# Designing a nanobody against a Flavobacteriaceae lipocalin family protein

The target, a lipocalin family protein from Flavobacteriaceae: MKKLVAIVSIIAFTIGCSESEDNLEVTQENLVGNWKLIQAYNDPGDGSGDFEPVQDGYRFTLNEDGTFTSERLIECATGTYTIEDNTKLVFNYDCDNFTEVYIDIIRFSGNDLITSPREPFACIEGCSKKFSKNGLFF

The starting nanobody, numbered sequentially: QVQLVETGGGLVQPGGSLRLSCTASGFTFRIYGMTWYRQAPGKQRELVAVIEDYPPSTNYTDSVRGRFTISRDNTKNMVYLQMNSLKPEDTAVYYCNVQGSRSWGQGTQVTVSS

This is the structural model for those sequences.
């Protein structure tokens, strides 16, 4: 009797793997909006890193017309963006004599956007940021 | 205006250590990511380390990972680079900066030579 419950638990284990479609697909439709940095991976260089809450996290906005605004960089807040291979978010910063390209590898964790830097500085692990979409009217 | 002053460079033997300091002024320090770059003679300036956002998150170029540690002190507007197990290929002028700035300090020379 008790061993039959273990077999049912194995079946539930496989069902549990399919419980959720929780992650949004990487599309412009799902990326357009206002994003606020809420967590960042903190690794002091010894492998002890973890995601930690961010107070006063910066915001960025992706617009339907392919433009963006962002608080990330000190002297340039605007440019155009593209989505490449459904895995990369390309920020083309374009301000007065400041043109830089920042590329992040992106994925969704539920409704939250996870970014990992690819350019100008590539990250293998331990450098991800988590952004929450929020409304401006709250 | 963004102002950056690097200190702590010097001549050191292979396997040695140095701690670089950067004093930043002219902007609200705590809200921006800070970087270290280096430039060897005849080479382009390359990104070495980044510390972003609050709480800090850090990243490093592969050639220094596990040997260099970036840190910051938001109360003193300072960023640091602890460099351990130094190698001759680490010889360069080291610069700190704030992400998105085109203003550069004079840098500090690090020379690793026997």
């Amino acid at each position: 009797m008790k061993k039959l419950v273990a077999i049912v638990s194995i079946i539930a284990f496989t069902i549990g793997c399919s419980e959720s479609e929780d992650n949004l697909e990487v599309t412009q439709e799902n990326l357009v909006g206002n994003w606020k940095l809420i967590q960042a991976y903190n690794d002091p260089g010894d492998g002890s890193g973890d995601f930690e809450p961010v107070q006063d996290g910066y915001r960025f906005t992706l617009n339907e017309d392919g433009t963006f605004t962002s608080e990330r960089l000190i002297e340039c807040a605007t440019g155009t963006y593209t989505i490449e291979d459904n895995t990369k978010l390309v920020f083309n910063y374009d301000c007065d004599n400041f043109t830089e390209v920042y590329i992040d590898i992106i994925r969704f964790s539920g409704n939250d956007l996870i970014t990992s830097p690819r350019e100008p500085f590539a990250c293998i692990e331990g450098c991800s940021k988590k952004f929450s979409k929020n409304g401006l009217f709250f | 205006q963004v102002q950056l002053v690097e200190t702590g460079g010097g001549l050191v033997q292979p396997g040695g250590s140095l701690r670089l300091s950067c004093t930043a002024s002219g902007f609200t320090f705590r809200i921006y990511g800070m970087t270290w770059y280096r430039q060897a003679p005849g080479k382009q300036r390359e990104l070495v380390a980044v510390i972003e956002d609050y709480p800090p998150s850090t990243n490093y170029t592969d050639s220094v990972r596990g040997r260099f540690t970036i840190s910051r002190d938001n109360t003193k507007n300072m960023v640091y680079l602890q460099m351990n197990s130094l190698k001759p290929e680490d010889t360069a002028v080291y610069y700190c900066n704030v992400q998105g700035s085109r203003s550069w300090g004079q840098g500090t020379q690090v020379t690793v030579s026997s």

All structures and outcomes here are computational predictions about the binding interface, not measurements.

## CDR2 and CDR1

Problem: What do Y54->G and S57->T do in CDR2?

Solution: Computed binding goes up, and this variant becomes the template for further substitutions. Position 54 gives up its contact with target Q55, while T57, one methyl group larger than serine, reaches target C127. Either substitution could be responsible.

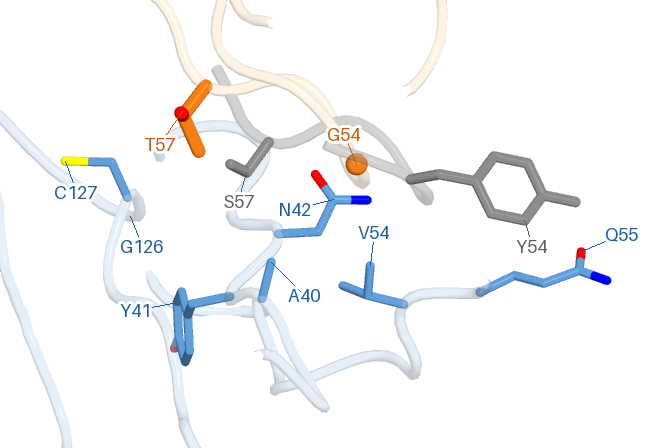
Y54->G and S57->T near target Q55 and C127, with old side chains gray, new ones orange and target residues blue. Only one of the repeated predictions is pictured each time, with dashes for its possible hydrogen bonds; the description keeps to bonds found in a majority of the models.

Problem: How does I31->L in CDR1 fare with T58->M in CDR2?

Solution: The variant scores above the template, and both are kept. L31 grazes target D56, where isoleucine had no lasting contact, and position 58 has no steady partner either way. These contacts hardly explain the gain.

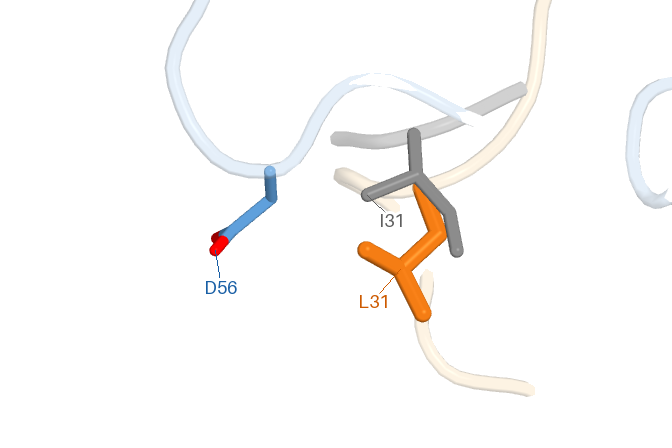
I31->L beside target D56.

Problem: What follows from Y32->H in CDR1 with P56->I in CDR2?

Solution: The pair is predicted to be strongly deleterious. Y32 lies against target L73 and I74, while P56 only brushes target N42. Histidine may cover those hydrophobic residues poorly, but the variant cannot be placed reliably.

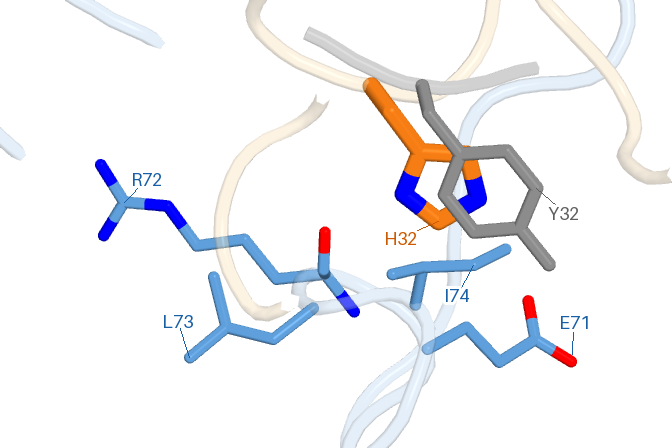
Y32->H near target L73 and I74.

## Polar positions in CDR2 and CDR3

Problem: What happens with two phenylalanines, E52->F in CDR2 and R102->F in CDR3?

Solution: Computed binding goes down sharply. Binder position 52 trades salt bridges with target R72 and K129 for packing against P117, C123 and C127. F102 loses arginine's hydrogen bond to the target N97 backbone, and binder Q99 loses its backbone bond to target I74. The new contacts apparently cannot replace these polar pairings.

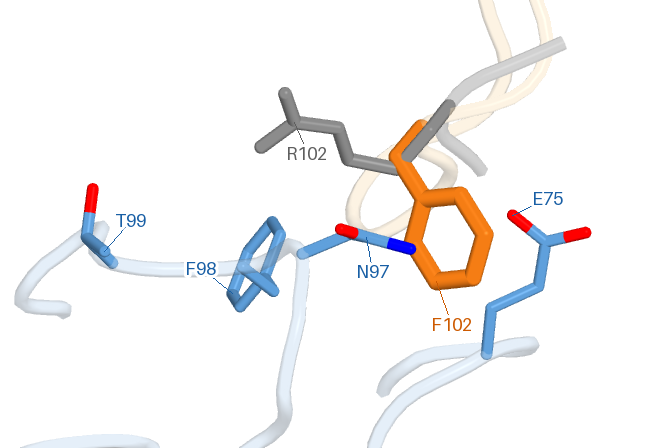
R102->F among target E75, N97 and F98.

Problem: What does D53->L alone do in CDR2?

Solution: It outperforms the template in silico and is carried forward. Aspartate had no steady partner, whereas leucine lightly meets target L37, A40, V54, D56 and Y58. Binder L31 also settles against target D56, and binder N59 against target C127. An uncharged side chain probably suits this largely hydrophobic patch with its acidic neighbour.

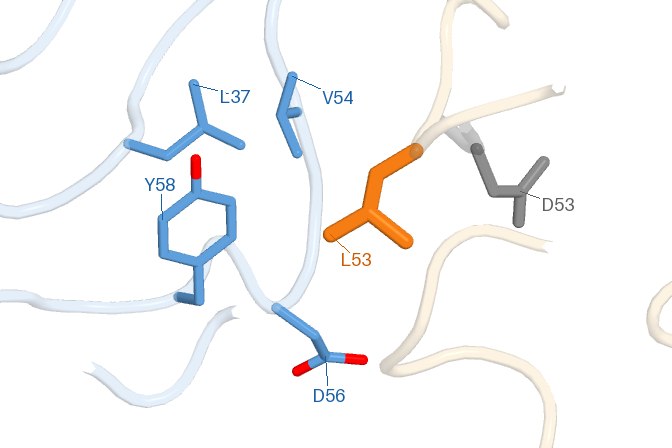
D53->L near target L37, V54, D56 and Y58.

Problem: How do G33->A in CDR1 and Q99->E in CDR3 compare with the template?

Solution: The variant is predicted to bind better and becomes the template. E99 keeps the backbone hydrogen bond to target I74, adds packing against target L73 and Y102, and takes over the salt bridge to target R72 from binder E52. Binder Y32 shifts from target L73 to R72, and binder T57 gains a hydrogen bond to the target Y41 backbone. E99 looks the likelier contributor, although A33, without a steady contact, could act indirectly.

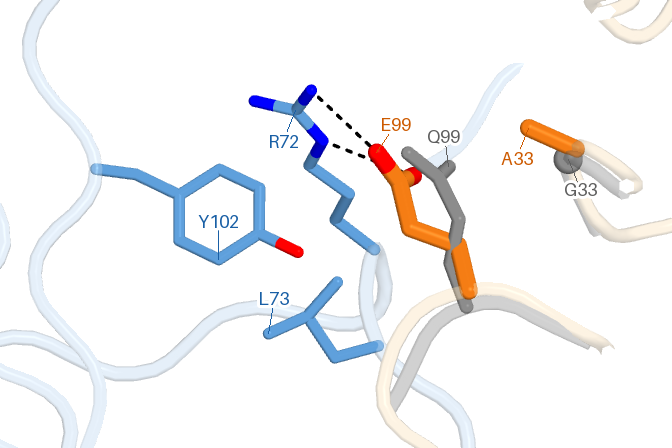
Q99->E and G33->A with target R72, L73 and Y102.

Problem: What comes of G100->Y and S103->K, both in CDR3?

Solution: The variant scores far below the template and yields no trustworthy complex. G100 skims target L73, I74, E75 and F98, and S103 skims E75. A tyrosine ring may not fit there, though the lysine could also matter.

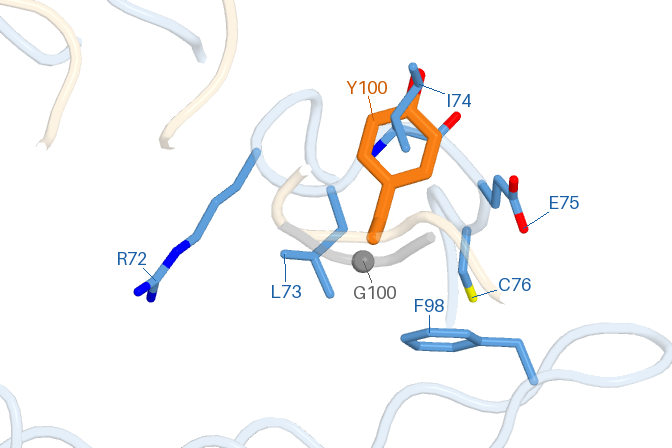
G100->Y laid onto the template's pose, near target L73, I74, E75 and F98.

Problem: What is the effect of R30->H in CDR1 with E99->W in CDR3?

Solution: The nanobody is predicted to bind much worse. H30 replaces a salt bridge to target D56 with a hydrogen bond. W99 reaches target P120 and hydrogen-bonds to target Y102, but forfeits the salt bridge to R72. Losing these charge pairs is a plausible cause.

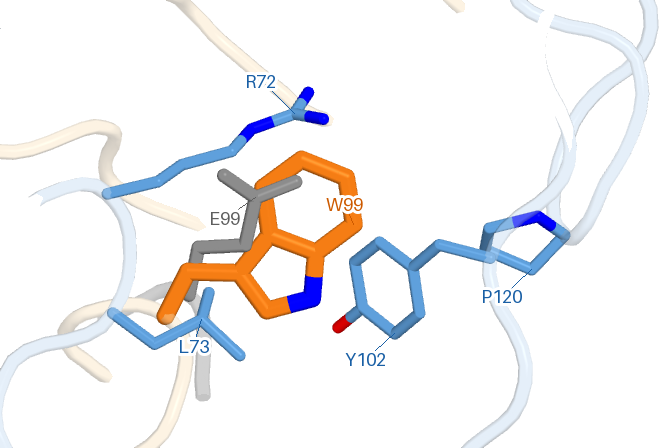
E99->W among target R72, L73, Y102 and P120.

## Packing and backbone contacts across the loops

Problem: How does CDR2 respond to P55->R?

Solution: This substitution alone sends computed binding far down. Proline rests on target E52, P53 and V54, whereas arginine lies against target N42, and framework T61 loses target F121. Proline's rigid ring probably provides both packing and loop shape.

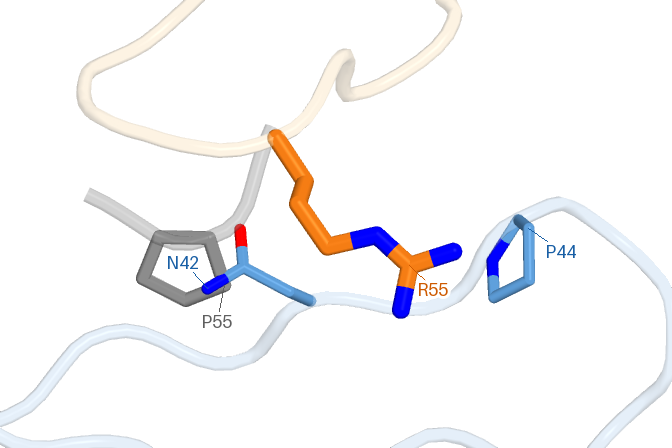
P55->R near target N42 and P44, with the old binder laid onto the new pose.

Problem: What about Y32->D in CDR1 with L53->M in CDR2?

Solution: The variant underperforms badly in silico, and its placement is uncertain. In the template, Y32 leans on target R72 and I74, and L53 on target Y58. Methionine stays hydrophobic, so exchanging the ring for a small acid is the likelier culprit.

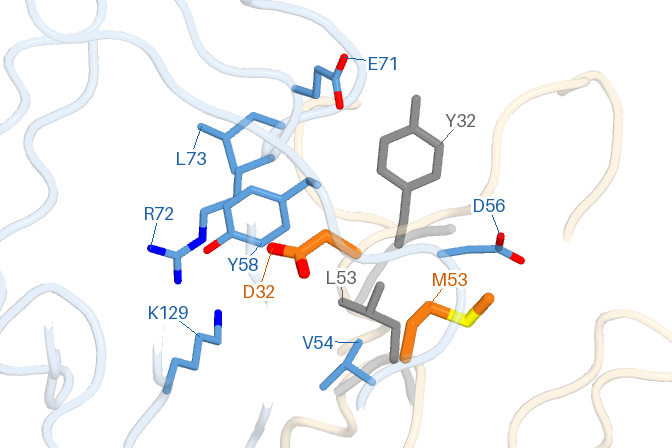
Y32->D and L53->M laid onto the template's pose, near target Y58, R72 and L73.

Problem: Where do T57->Y in CDR2 and R102->N in CDR3 leave the design?

Solution: It scores below the template. Y57 contacts target A40 and C127, moving this position's hydrogen bond from the target Y41 backbone to that of C127. N102 preserves the hydrogen bonds to target E75 and N97 but no longer packs against N97 and F98, so arginine's length may matter.

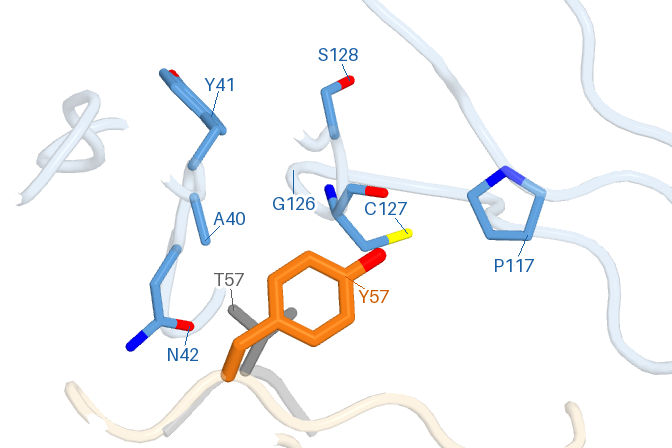
T57->Y near target A40, Y41 and C127.

Problem: What does G100->M do by itself in CDR3?

Solution: It is predicted to be highly deleterious, and no dependable binding arrangement emerges. As with tyrosine, a bulky side chain may crowd target residues 73 to 75, or the loop may need glycine's backbone freedom.

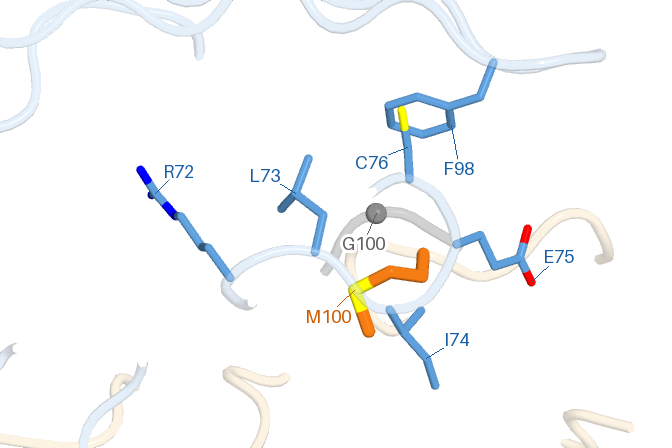
G100->M laid onto the template's pose, beside target L73, I74 and E75.

Problem: How does Y32->L in CDR1 combine with S103->A in CDR3?

Solution: Computed binding drops steeply, and the nanobody docks differently. Position 32 leaves target R72 and I74 and merely brushes target L37, while A103 loses serine's faint contact with target E75. Hydrophobicity alone may not replace the tyrosine.

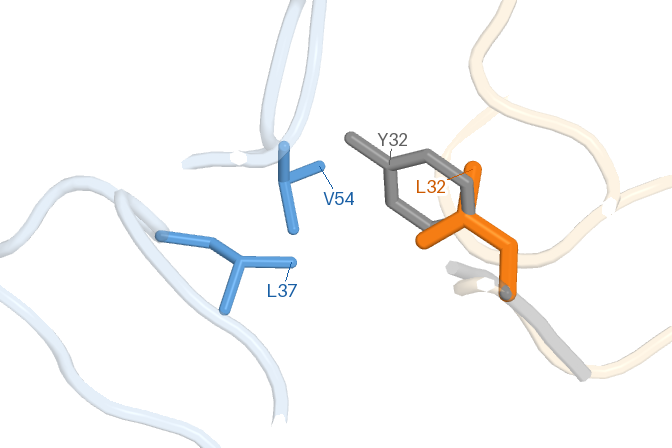
Y32->L near target L37 and V54, with the old binder laid onto the new pose.

## CDR1 and CDR2 side chains

Problem: What results from L31->K in CDR1 and P56->M in CDR2?

Solution: The pair scores far below the template. M56 gains a backbone hydrogen bond to target N42 and packing against N42 and P44. However, K31 only grazes target D56, where leucine packed, and binder P55 loses target E52. Removing proline may reshape the loop, though its effect cannot be separated from lysine's.

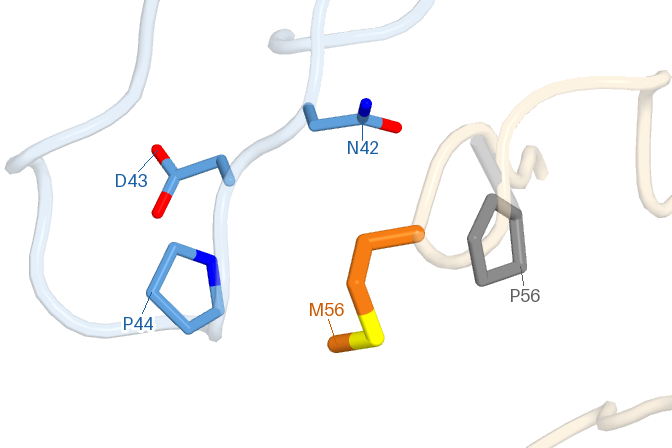
P56->M beside target N42, D43 and P44.

Problem: How does L53->Y fare in CDR2?

Solution: It is predicted to be neutral, so the template retains leucine. Tyrosine keeps the contact with target Y58, adds V54, and hydrogen-bonds to the target backbone at D56 and Y58. The cost of stripping water from its hydroxyl may offset those bonds.

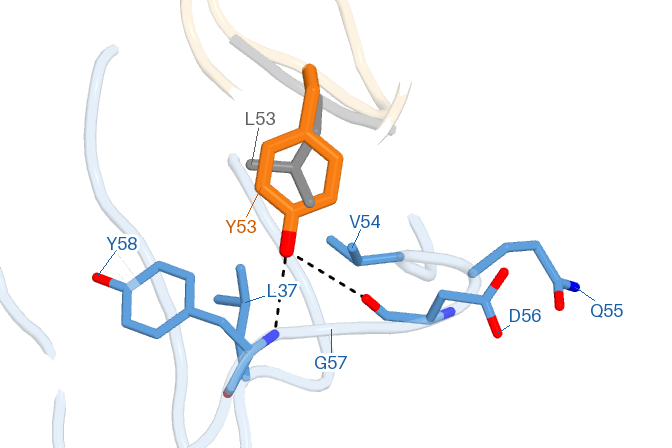
L53->Y among target V54, D56 and Y58.

Problem: What happens with Y32->S in CDR1 and E52->T in CDR2?

Solution: The variant is predicted to bind far worse, and it sits differently on the target. S32 loses the ring's contacts with target R72 and I74, while T52 meets target C123 instead of forming a salt bridge with K129. Either loss could explain the shift.

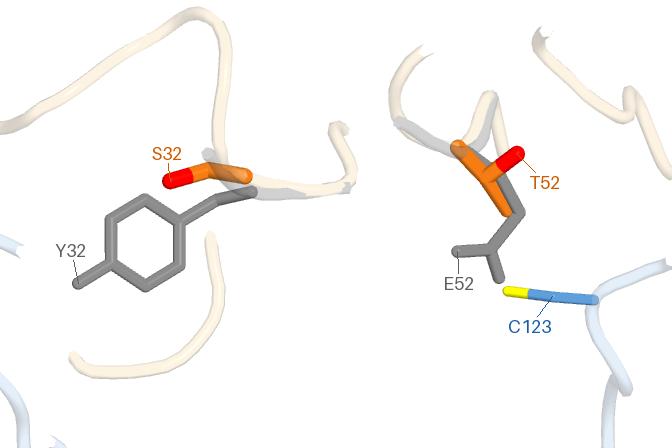
Y32->S and E52->T with target C123, the old binder laid onto the new pose.

## The whole interface

The best design carries I31->L, G33->A, D53->L, Y54->G, S57->T, T58->M and Q99->E, and is predicted to bind far better than the start: QVQLVETGGGLVQPGGSLRLSCTASGFTFRLYAMTWYRQAPGKQRELVAVIELGPPTMNYTDSVRGRFTISRDNTKNMVYLQMNSLKPEDTAVYYCNVEGSRSWGQGTQVTVSS

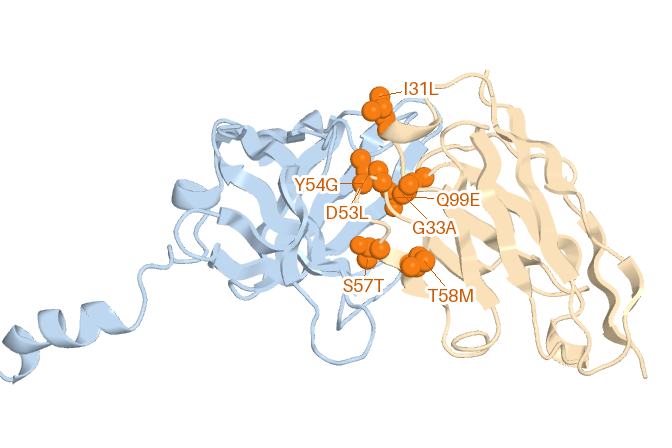
The final complex, with the target pale blue, the binder pale orange and substituted side chains as orange spheres.

The predictions favor complementary charges: binder R30 facing target D56, binder E52 facing target K129, and binder E99 facing target R72. They also favor covering target I74 with binder F27, Y32 and V98, and target F121 with binder L47, V50, N59 and T61, although of these only Y32 was varied. Binder T57, E99 and R102 add hydrogen bonds to the target's backbone.

Single substitutions give the clearest predicted preferences: leucine or tyrosine over aspartate at binder position 53, proline over arginine at 55, and glycine over methionine at 100. Paired substitutions suggest, less firmly, avoiding the loss of the Y32 ring, P56, the long R102 side chain or the salt-bridging residues, even when a replacement offers new contacts.